# Substitutions in a minibinder against a TipAS antibiotic-recognition domain

The starting design is a 91-residue minibinder with four helices: SLAELMERLARGPPNIRDLLRLLLEIARELRKMVPPGSESDREISAAIERLERAEADPDLSDKEVREIVFKAYDGLFPPLAFYVFFFMFRQ

It sits against a TipAS antibiotic-recognition domain-containing protein from an Oscillospiraceae bacterium, represented by this sequence: MFNMDTDMVMDIYNSQAKKFDREKFFDKEYSKREEHLKKCIEDLRESITPEQKPTMDRLLGAIQMYDDYIMKKSFGNGMKYMYELGMILKNKY

This is the structural model for those sequences.
Amino acid sequence: MFNMDTDMVMDIYNSQAKKFDREKFFDKEYSKREEHLKKCIEDLRESITPEQKPTMDRLLGAIQMYDDYIMKKSFGNGMKYMYELGMILKNKY
Amino acid sequence: SLAELMERLARGPPNIRDLLRLLLEIARELRKMVPPGSESDREISAAIERLERAEADPDLSDKEVREIVFKAYDGLFPPLAFYVFFFMFRQ
Repeated sequence: MFNMDTDMVMDIYNSQAKKFDREKFFDKEYSKREEHLKKCIEDLRESITPEQKPTMDRLLGAIQMYDDYIMKKSFGNGMKYMYELGMILKNKY
Repeated sequence: SLAELMERLARGPPNIRDLLRLLLEIARELRKMVPPGSESDREISAAIERLERAEADPDLSDKEVREIVFKAYDGLFPPLAFYVFFFMFRQ
């Protein structure tokens, strides 16, 4: 049975992310969307008041925590998929 | 595309030699996504070379081919899981 805790999944994810050529792995649309997001964040930082900064920092932190959770869950599912596929194939041949 | 090849893998080719050929196609596509000369490039290239030798040798038994194929599958597992995460199950 495939059983791996969340920290192990994330460590494997981070190791694999370093092994890919980012520009060959991600298409141009992904890169454009990432740059657009970065620019929107920078524009927002330039427009807010000091009184609004703590609220913005909490928002950005919450977005990051949500993205981290989704990435861990989705990568774990990808690993489970490949493990289960391997078992099916090994039983077929 | 790699996505189409992975779908073919999931359907399961009719025999072990067809699986060998499919896994070879998959490894070649995956190698395109890693930096040339990197550790990943060398690992994937080594898997490709072993698969190519087995493809070219009709005298290998089914057991020998199976061992080569699934050793290659296990070696390609981490980068394929990473690809599957980003392009097949990422939501």

Binding outcomes here come from computed assessments of predicted interfaces, so neither structures nor outcomes are measured.

Binder helix 4 supplies most of the starting interface. Its hydrophobic stretch from Phe77 to Phe89 lies against the target's Tyr13, Phe20, Phe25, Phe75, Met79, Tyr81 and Met82. Earlier in that helix, Arg66 and Tyr73 hydrogen-bond to the target backbone, and Asp74 forms a salt bridge with target Lys90. Binder residues 6 to 19 meet the target's C-terminal end, while binder residues 30 to 35 gather around target Phe20.

1. F82V with R90L is predicted to be neutral, so the starting design remains the current lead. Binder Val82 keeps contact with target Gln16, Phe20 and Phe75 but no longer reaches Tyr13, Ala17 or Phe25. Binder Arg90 only grazes target Tyr30, and leucine there finds no lasting partner. The contacts do not explain why losing the ring costs so little.

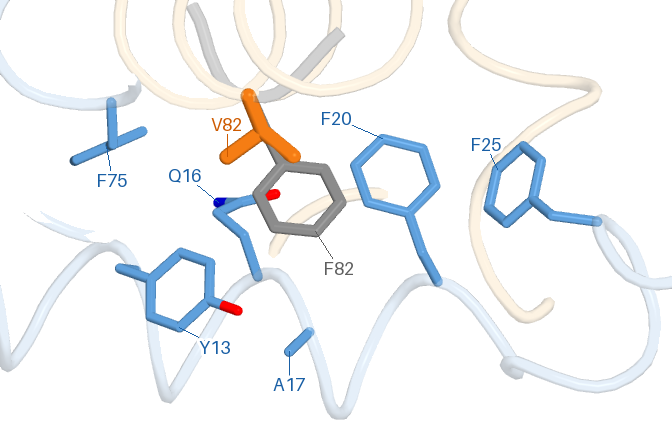
F82V among target Tyr13, Gln16, Phe20, Phe25 and Phe75, with the old side chain gray, the new one orange and target residues blue. Throughout, dashed lines are the polar contacts of just the one model drawn; the text goes by what most predictions agree on, which may be fewer bonds.

2. S40Q and P79Q leave predicted affinity about level, and neither is kept. The longer Gln40 of the binder hydrogen-bonds to the backbone of target Lys19 and rests against Lys19 and Lys24. Binder Gln79 touches target Phe20 as the proline does. Binder Leu30 and Met33 lose that ring, however, which may offset the new bond.

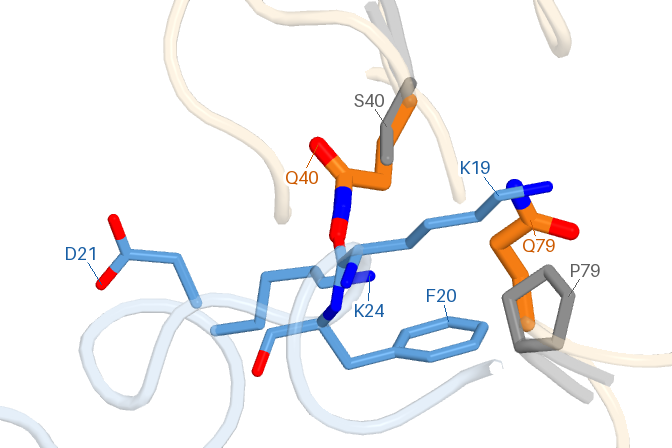
S40Q and P79Q near target Lys19, Phe20, Asp21 and Lys24, with the old binder overlaid on the new pose.

3. The step combining K32R and Y83F matches the current lead in silico and is set aside. Binder residue 83 lies against target Phe25 with or without its hydroxyl, suggesting that the hydroxyl adds little. Lysine and arginine at binder position 32 both merely skim target Lys24.

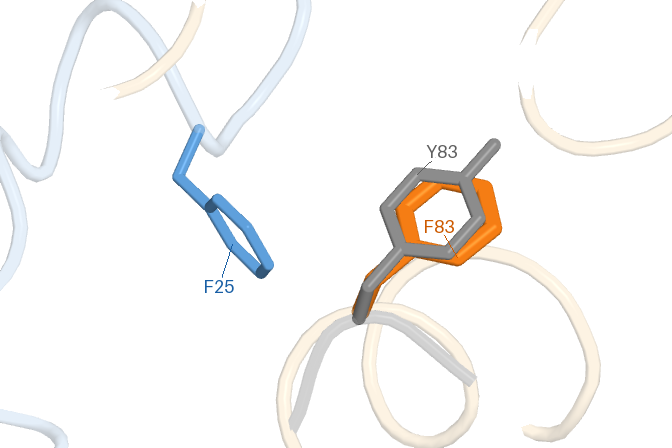
Y83F beside target Phe25.

4. R66Q with F89Y is expected to make little difference to affinity, and the current lead stands. Binder Arg66 hydrogen-bonds to the backbone of target Lys90 and Tyr93, whereas glutamine simply leans on Tyr93. Tyrosine at binder position 89 loosens the contact with target Tyr81. Neither original interaction appears essential in this background.

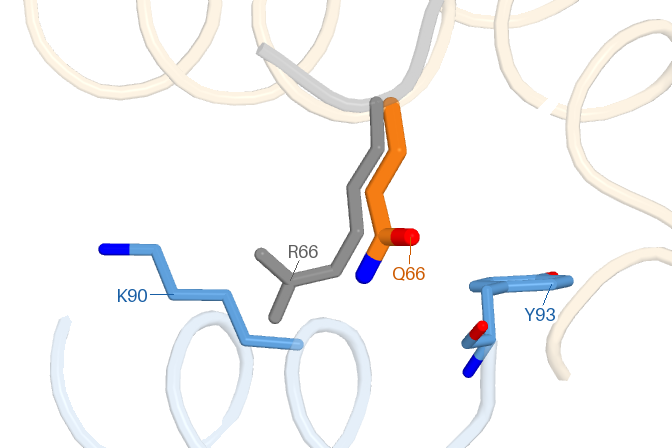
R66Q beside target Lys90 and Tyr93.

5. With P78L and F82Y, predicted affinity rises, and this design becomes the current lead. Binder Leu78 retains the proline's contact with target Gln16 and adds Met79, a good hydrophobic match. Replacing proline also restores a backbone amide hydrogen, which may suit the helix. Binder Tyr82 stays among target Phe20, Phe25 and Phe75 but gives up Tyr13, Gln16 and Ala17. The step does not separate the two contributions.

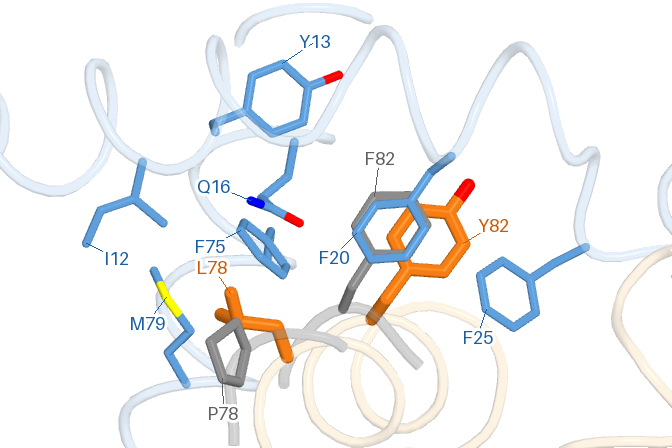
P78L and F82Y with target Gln16, Phe20, Phe25, Phe75 and Met79.

6. F70Y plus F85R is predicted to be neutral and is not carried forward. Binder Tyr70 trades contact with target Leu89 for a hydrogen bond to the Lys90 backbone, while binder Arg66 loses its own bond there. Binder Arg85 still meets target Ser74 and Phe75 but misses Met71. Tolerance of so different a side chain suggests that the phenyl ring at 85 brings little net benefit.

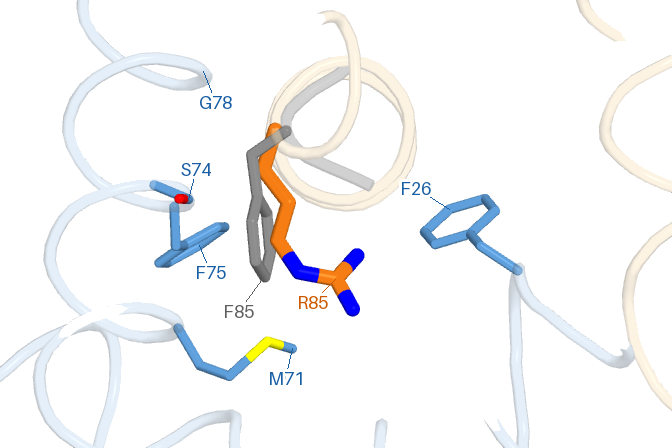
F85R near target Met71, Ser74, Phe75 and Gly78.

7. P14E, P79Y, F85G and F87Y together are predicted to strengthen binding greatly, and all four enter the current lead. Binder Tyr87 hydrogen-bonds to the backbone of target Phe25 and Asp27 and rests on Phe25, where phenylalanine only brushes Asp27. Binder Tyr79 lies against target Lys19 and Phe20, replacing a marginal proline contact. Binder Gly85 gives up side-chain packing near target Ser74 and Phe75, possibly letting the helices settle closer. Binder residue 14 hardly touches the target in either form. Elsewhere, binder Leu30 and Met33 regain target Phe20, lost in step 5. No single substitution can take the credit.

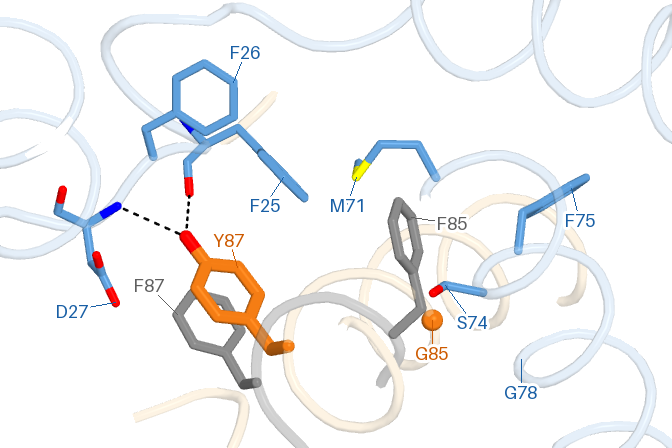
F85G and F87Y with target Phe25, Asp27, Ser74, Phe75 and Gly78.

8. With F70H, Y79F, A81F and F89R, predicted affinity falls sharply, and the set is dropped. The variant has no reliable modelled pose, so only the old contacts offer clues. In the current lead, binder Ala81 sits against target Met79, and binder Phe89 covers target Ser74, Asn77, Gly78 and Tyr81. A bulky ring at the first site or a charge at the second could disrupt that fit. Binder residues 70 and 79, which meet target Leu89 and Phe20 respectively, may also contribute.

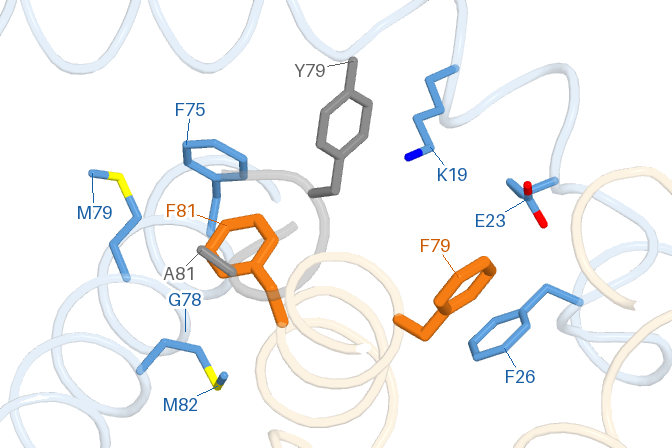
A81F and Y79F with target Lys19, Phe75, Gly78, Met79 and Met82.

9. The design carrying M33V, Y73V, G85D and Q91M underperforms by a wide margin in silico and is discarded. Binder Val73 loses the tyrosine's packing and hydrogen bonds at target Met82 and Gly86. Binder Asp85 bonds to target Ser74 but puts a charge beside Phe75, where shedding water is probably costly. Binder Val33 preserves the methionine's partners, and binder residue 91 stays peripheral. Positions 73 and 85 are plausible causes, though neither is isolated.

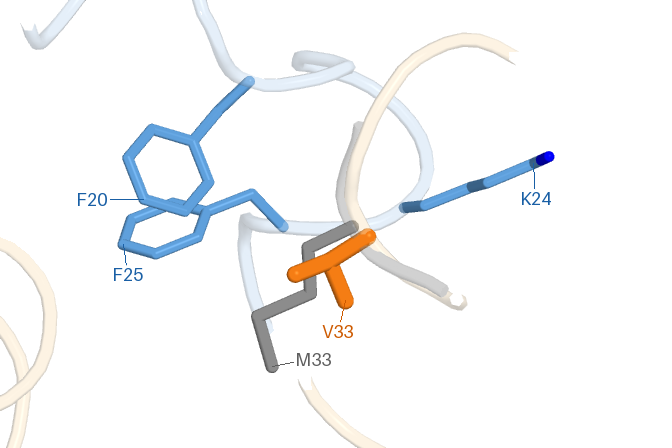
M33V beside target Phe20, Lys24 and Phe25.

10. L78Y with Y83V is expected to reduce affinity, so the current lead is retained. Binder Tyr78 meets target Ile12, Gln16 and Met79, just as leucine now does. Binder Val83 keeps target Phe25 and adds Phe20. These contacts do not account for the decline, although valine's modest helix propensity could play a part.

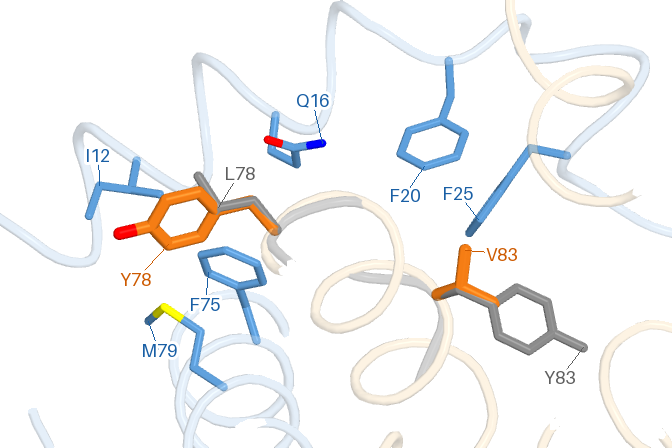
L78Y and Y83V with target Ile12, Gln16, Phe20, Phe25 and Met79.

11. L78P, Y82F, Y87N and R90P are jointly predicted to be deleterious and are not adopted. Binder Pro78 loses target Ile12 and Met79, while binder Phe82 keeps all the tyrosine's partners except Gln16. Binder Asn87 is polar but apparently too short to bond with the backbone of target Phe25 and Asp27. Binder Pro90 lacks the arginine's contact with target Met71. Several losses may be adding up.

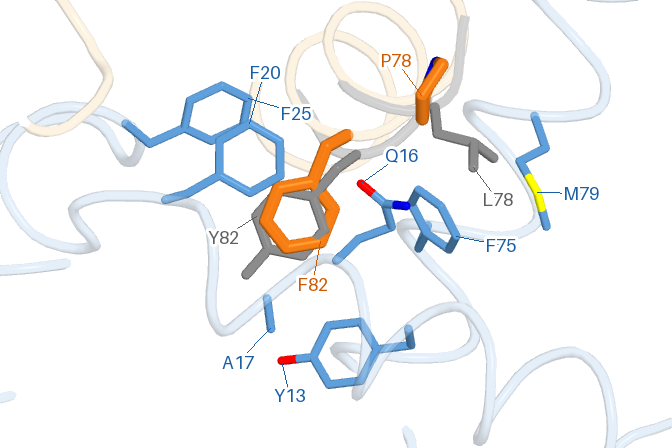
Y82F and L78P with target Tyr13, Gln16, Phe20, Phe75 and Met79.

12. After L9I and P36D, predicted affinity is essentially unchanged, and the current lead stays. Binder Ile9 holds target Leu89 but releases Leu85. Binder Asp36 forms a salt bridge with target Lys24, which proline scarcely reaches. The effects may cancel, or a charge pair on a loop may be worth little in competition with water.

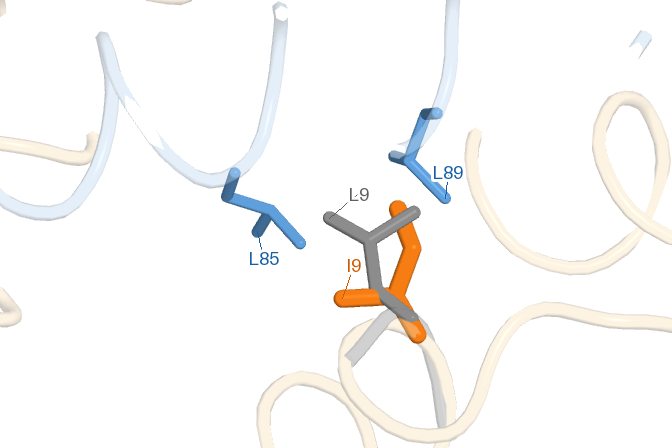
L9I beside target Leu85 and Leu89.

13. Pairing E43F with R66Y is predicted to weaken binding, and both are left behind. Binder Tyr66 rests on target Lys90 and Tyr93 and keeps the bond to the Lys90 backbone, but not the one to Tyr93. That loss alone is an unlikely explanation, since glutamine forfeits both in the neutral step 4. Binder Phe43 replaces a glutamate near target Lys19 and finds no stable partner. Binder Leu30 and Met33 also shift from target Phe20 to Phe26, perhaps a poorer arrangement.

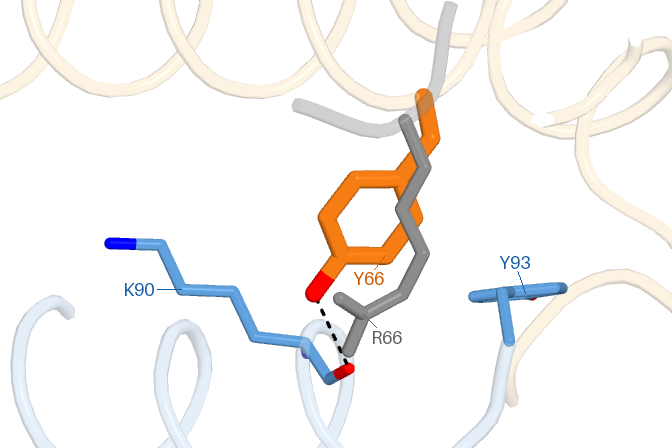
R66Y beside target Lys90 and Tyr93.

14. The M33D and F89L variant underperforms in silico, leaving the current lead in place. Binder Asp33 touches target Phe26 but loses the methionine's contacts with Phe20 and Phe25 and its backbone bond to Asp21. A carboxylate is probably ill suited to this aromatic patch. Binder Leu89 retains target Asn77 and Tyr81 but loses Ser74 and Gly78. Either substitution could be responsible.

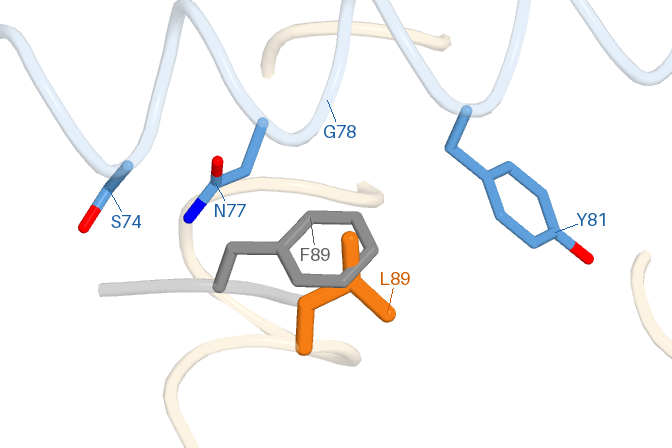
F89L with target Ser74, Asn77, Gly78 and Tyr81.

15. L19F and A81M are expected to reduce affinity substantially, and neither is kept. Both nevertheless gain neighbours: binder Phe19 adds target Leu89 to Tyr93, and binder Met81 adds target Phe75, Gly78 and Met82 to Met79. Meanwhile, binder Leu30 and Met33 come away from target Phe20. A large residue at 81 may wedge the binder out of position, a reading consistent with step 8, although neither step changes it alone.

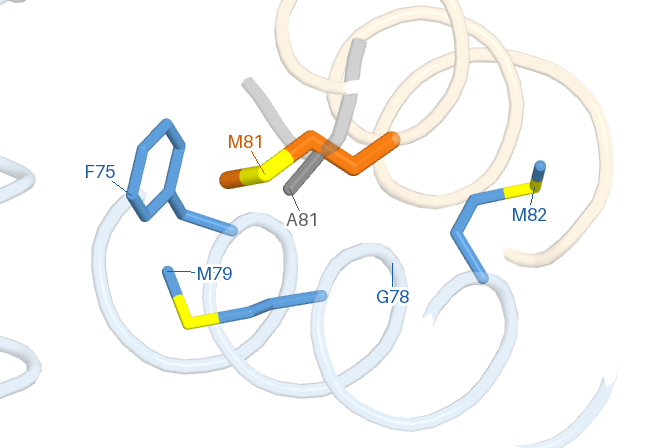
A81M among target Phe75, Gly78, Met79 and Met82.

16. With G85F and Y87F, predicted affinity falls steeply, and the current lead is unchanged. Without its hydroxyl, binder residue 87 loses the bonds to the backbone of target Phe25 and Asp27 and has no persistent contact. Binder Phe85 touches target Ser74, but its bulk may hold the helices apart. Because this step reverses just two substitutions from step 7, it supports the importance of Gly85 and Tyr87 as a pair, without dividing the effect between them.

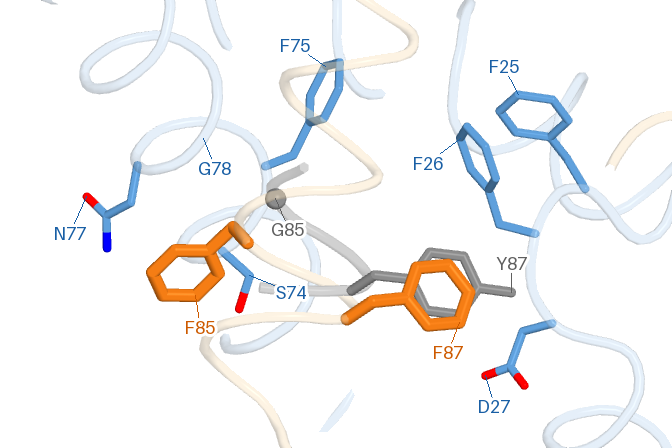
G85F and Y87F with target Phe25, Asp27, Ser74 and Gly78.

The best design overall comes from step 7 and is predicted to bind far more strongly than the start, with a confidently modelled interface. It carries P14E, P78L, P79Y, F82Y, F85G and F87Y: SLAELMERLARGPENIRDLLRLLLEIARELRKMVPPGSESDREISAAIERLERAEADPDLSDKEVREIVFKAYDGLFLYLAYYVGFYMFRQ

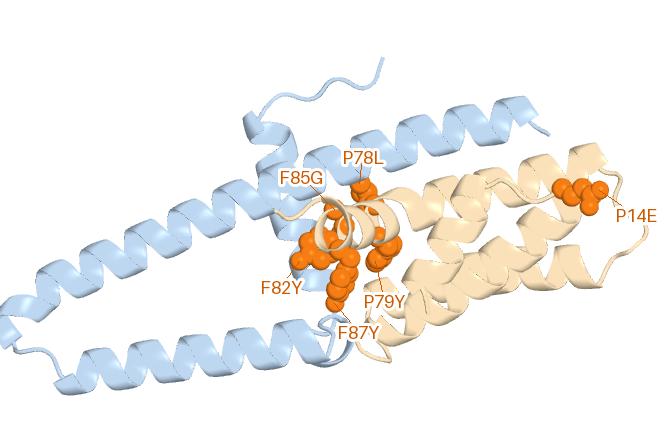
The whole final complex, with the target pale blue, the binder pale orange and side chains that differ from the start as orange spheres.

The predictions favor a binder whose fourth helix combines large hydrophobic side chains with small residues facing the target helix around Phe75 and Met79. On the binder, that means alanine at 81 and glycine at 85, together with a tyrosine at 87 that reaches the backbone of the target's Phe25 to Asp27 loop. Binder Leu78 suits target Ile12 and Met79. Aromatic rings at binder positions 79, 82 and 83 cover target Phe20 and Phe25, supported by binder Met33, and binder Phe89 lies along the target helix near Tyr81. Binder Tyr73, Asp74 and Phe77 hold the target's Met79 to Lys90 stretch, though Asp74 and Phe77 are never varied.

The predictions disfavor designs that add bulk at binder position 81, replace Gly85 with phenylalanine or aspartate, lose the tyrosine at 73 or 87, or put a negative charge at 33. Each preference is inferred from substitutions made in groups. Extra contacts and peripheral salt bridges do not reliably raise predicted affinity, so the favored design keeps helix 4 closely fitted and its hydrogen bonds to the target backbone within reach.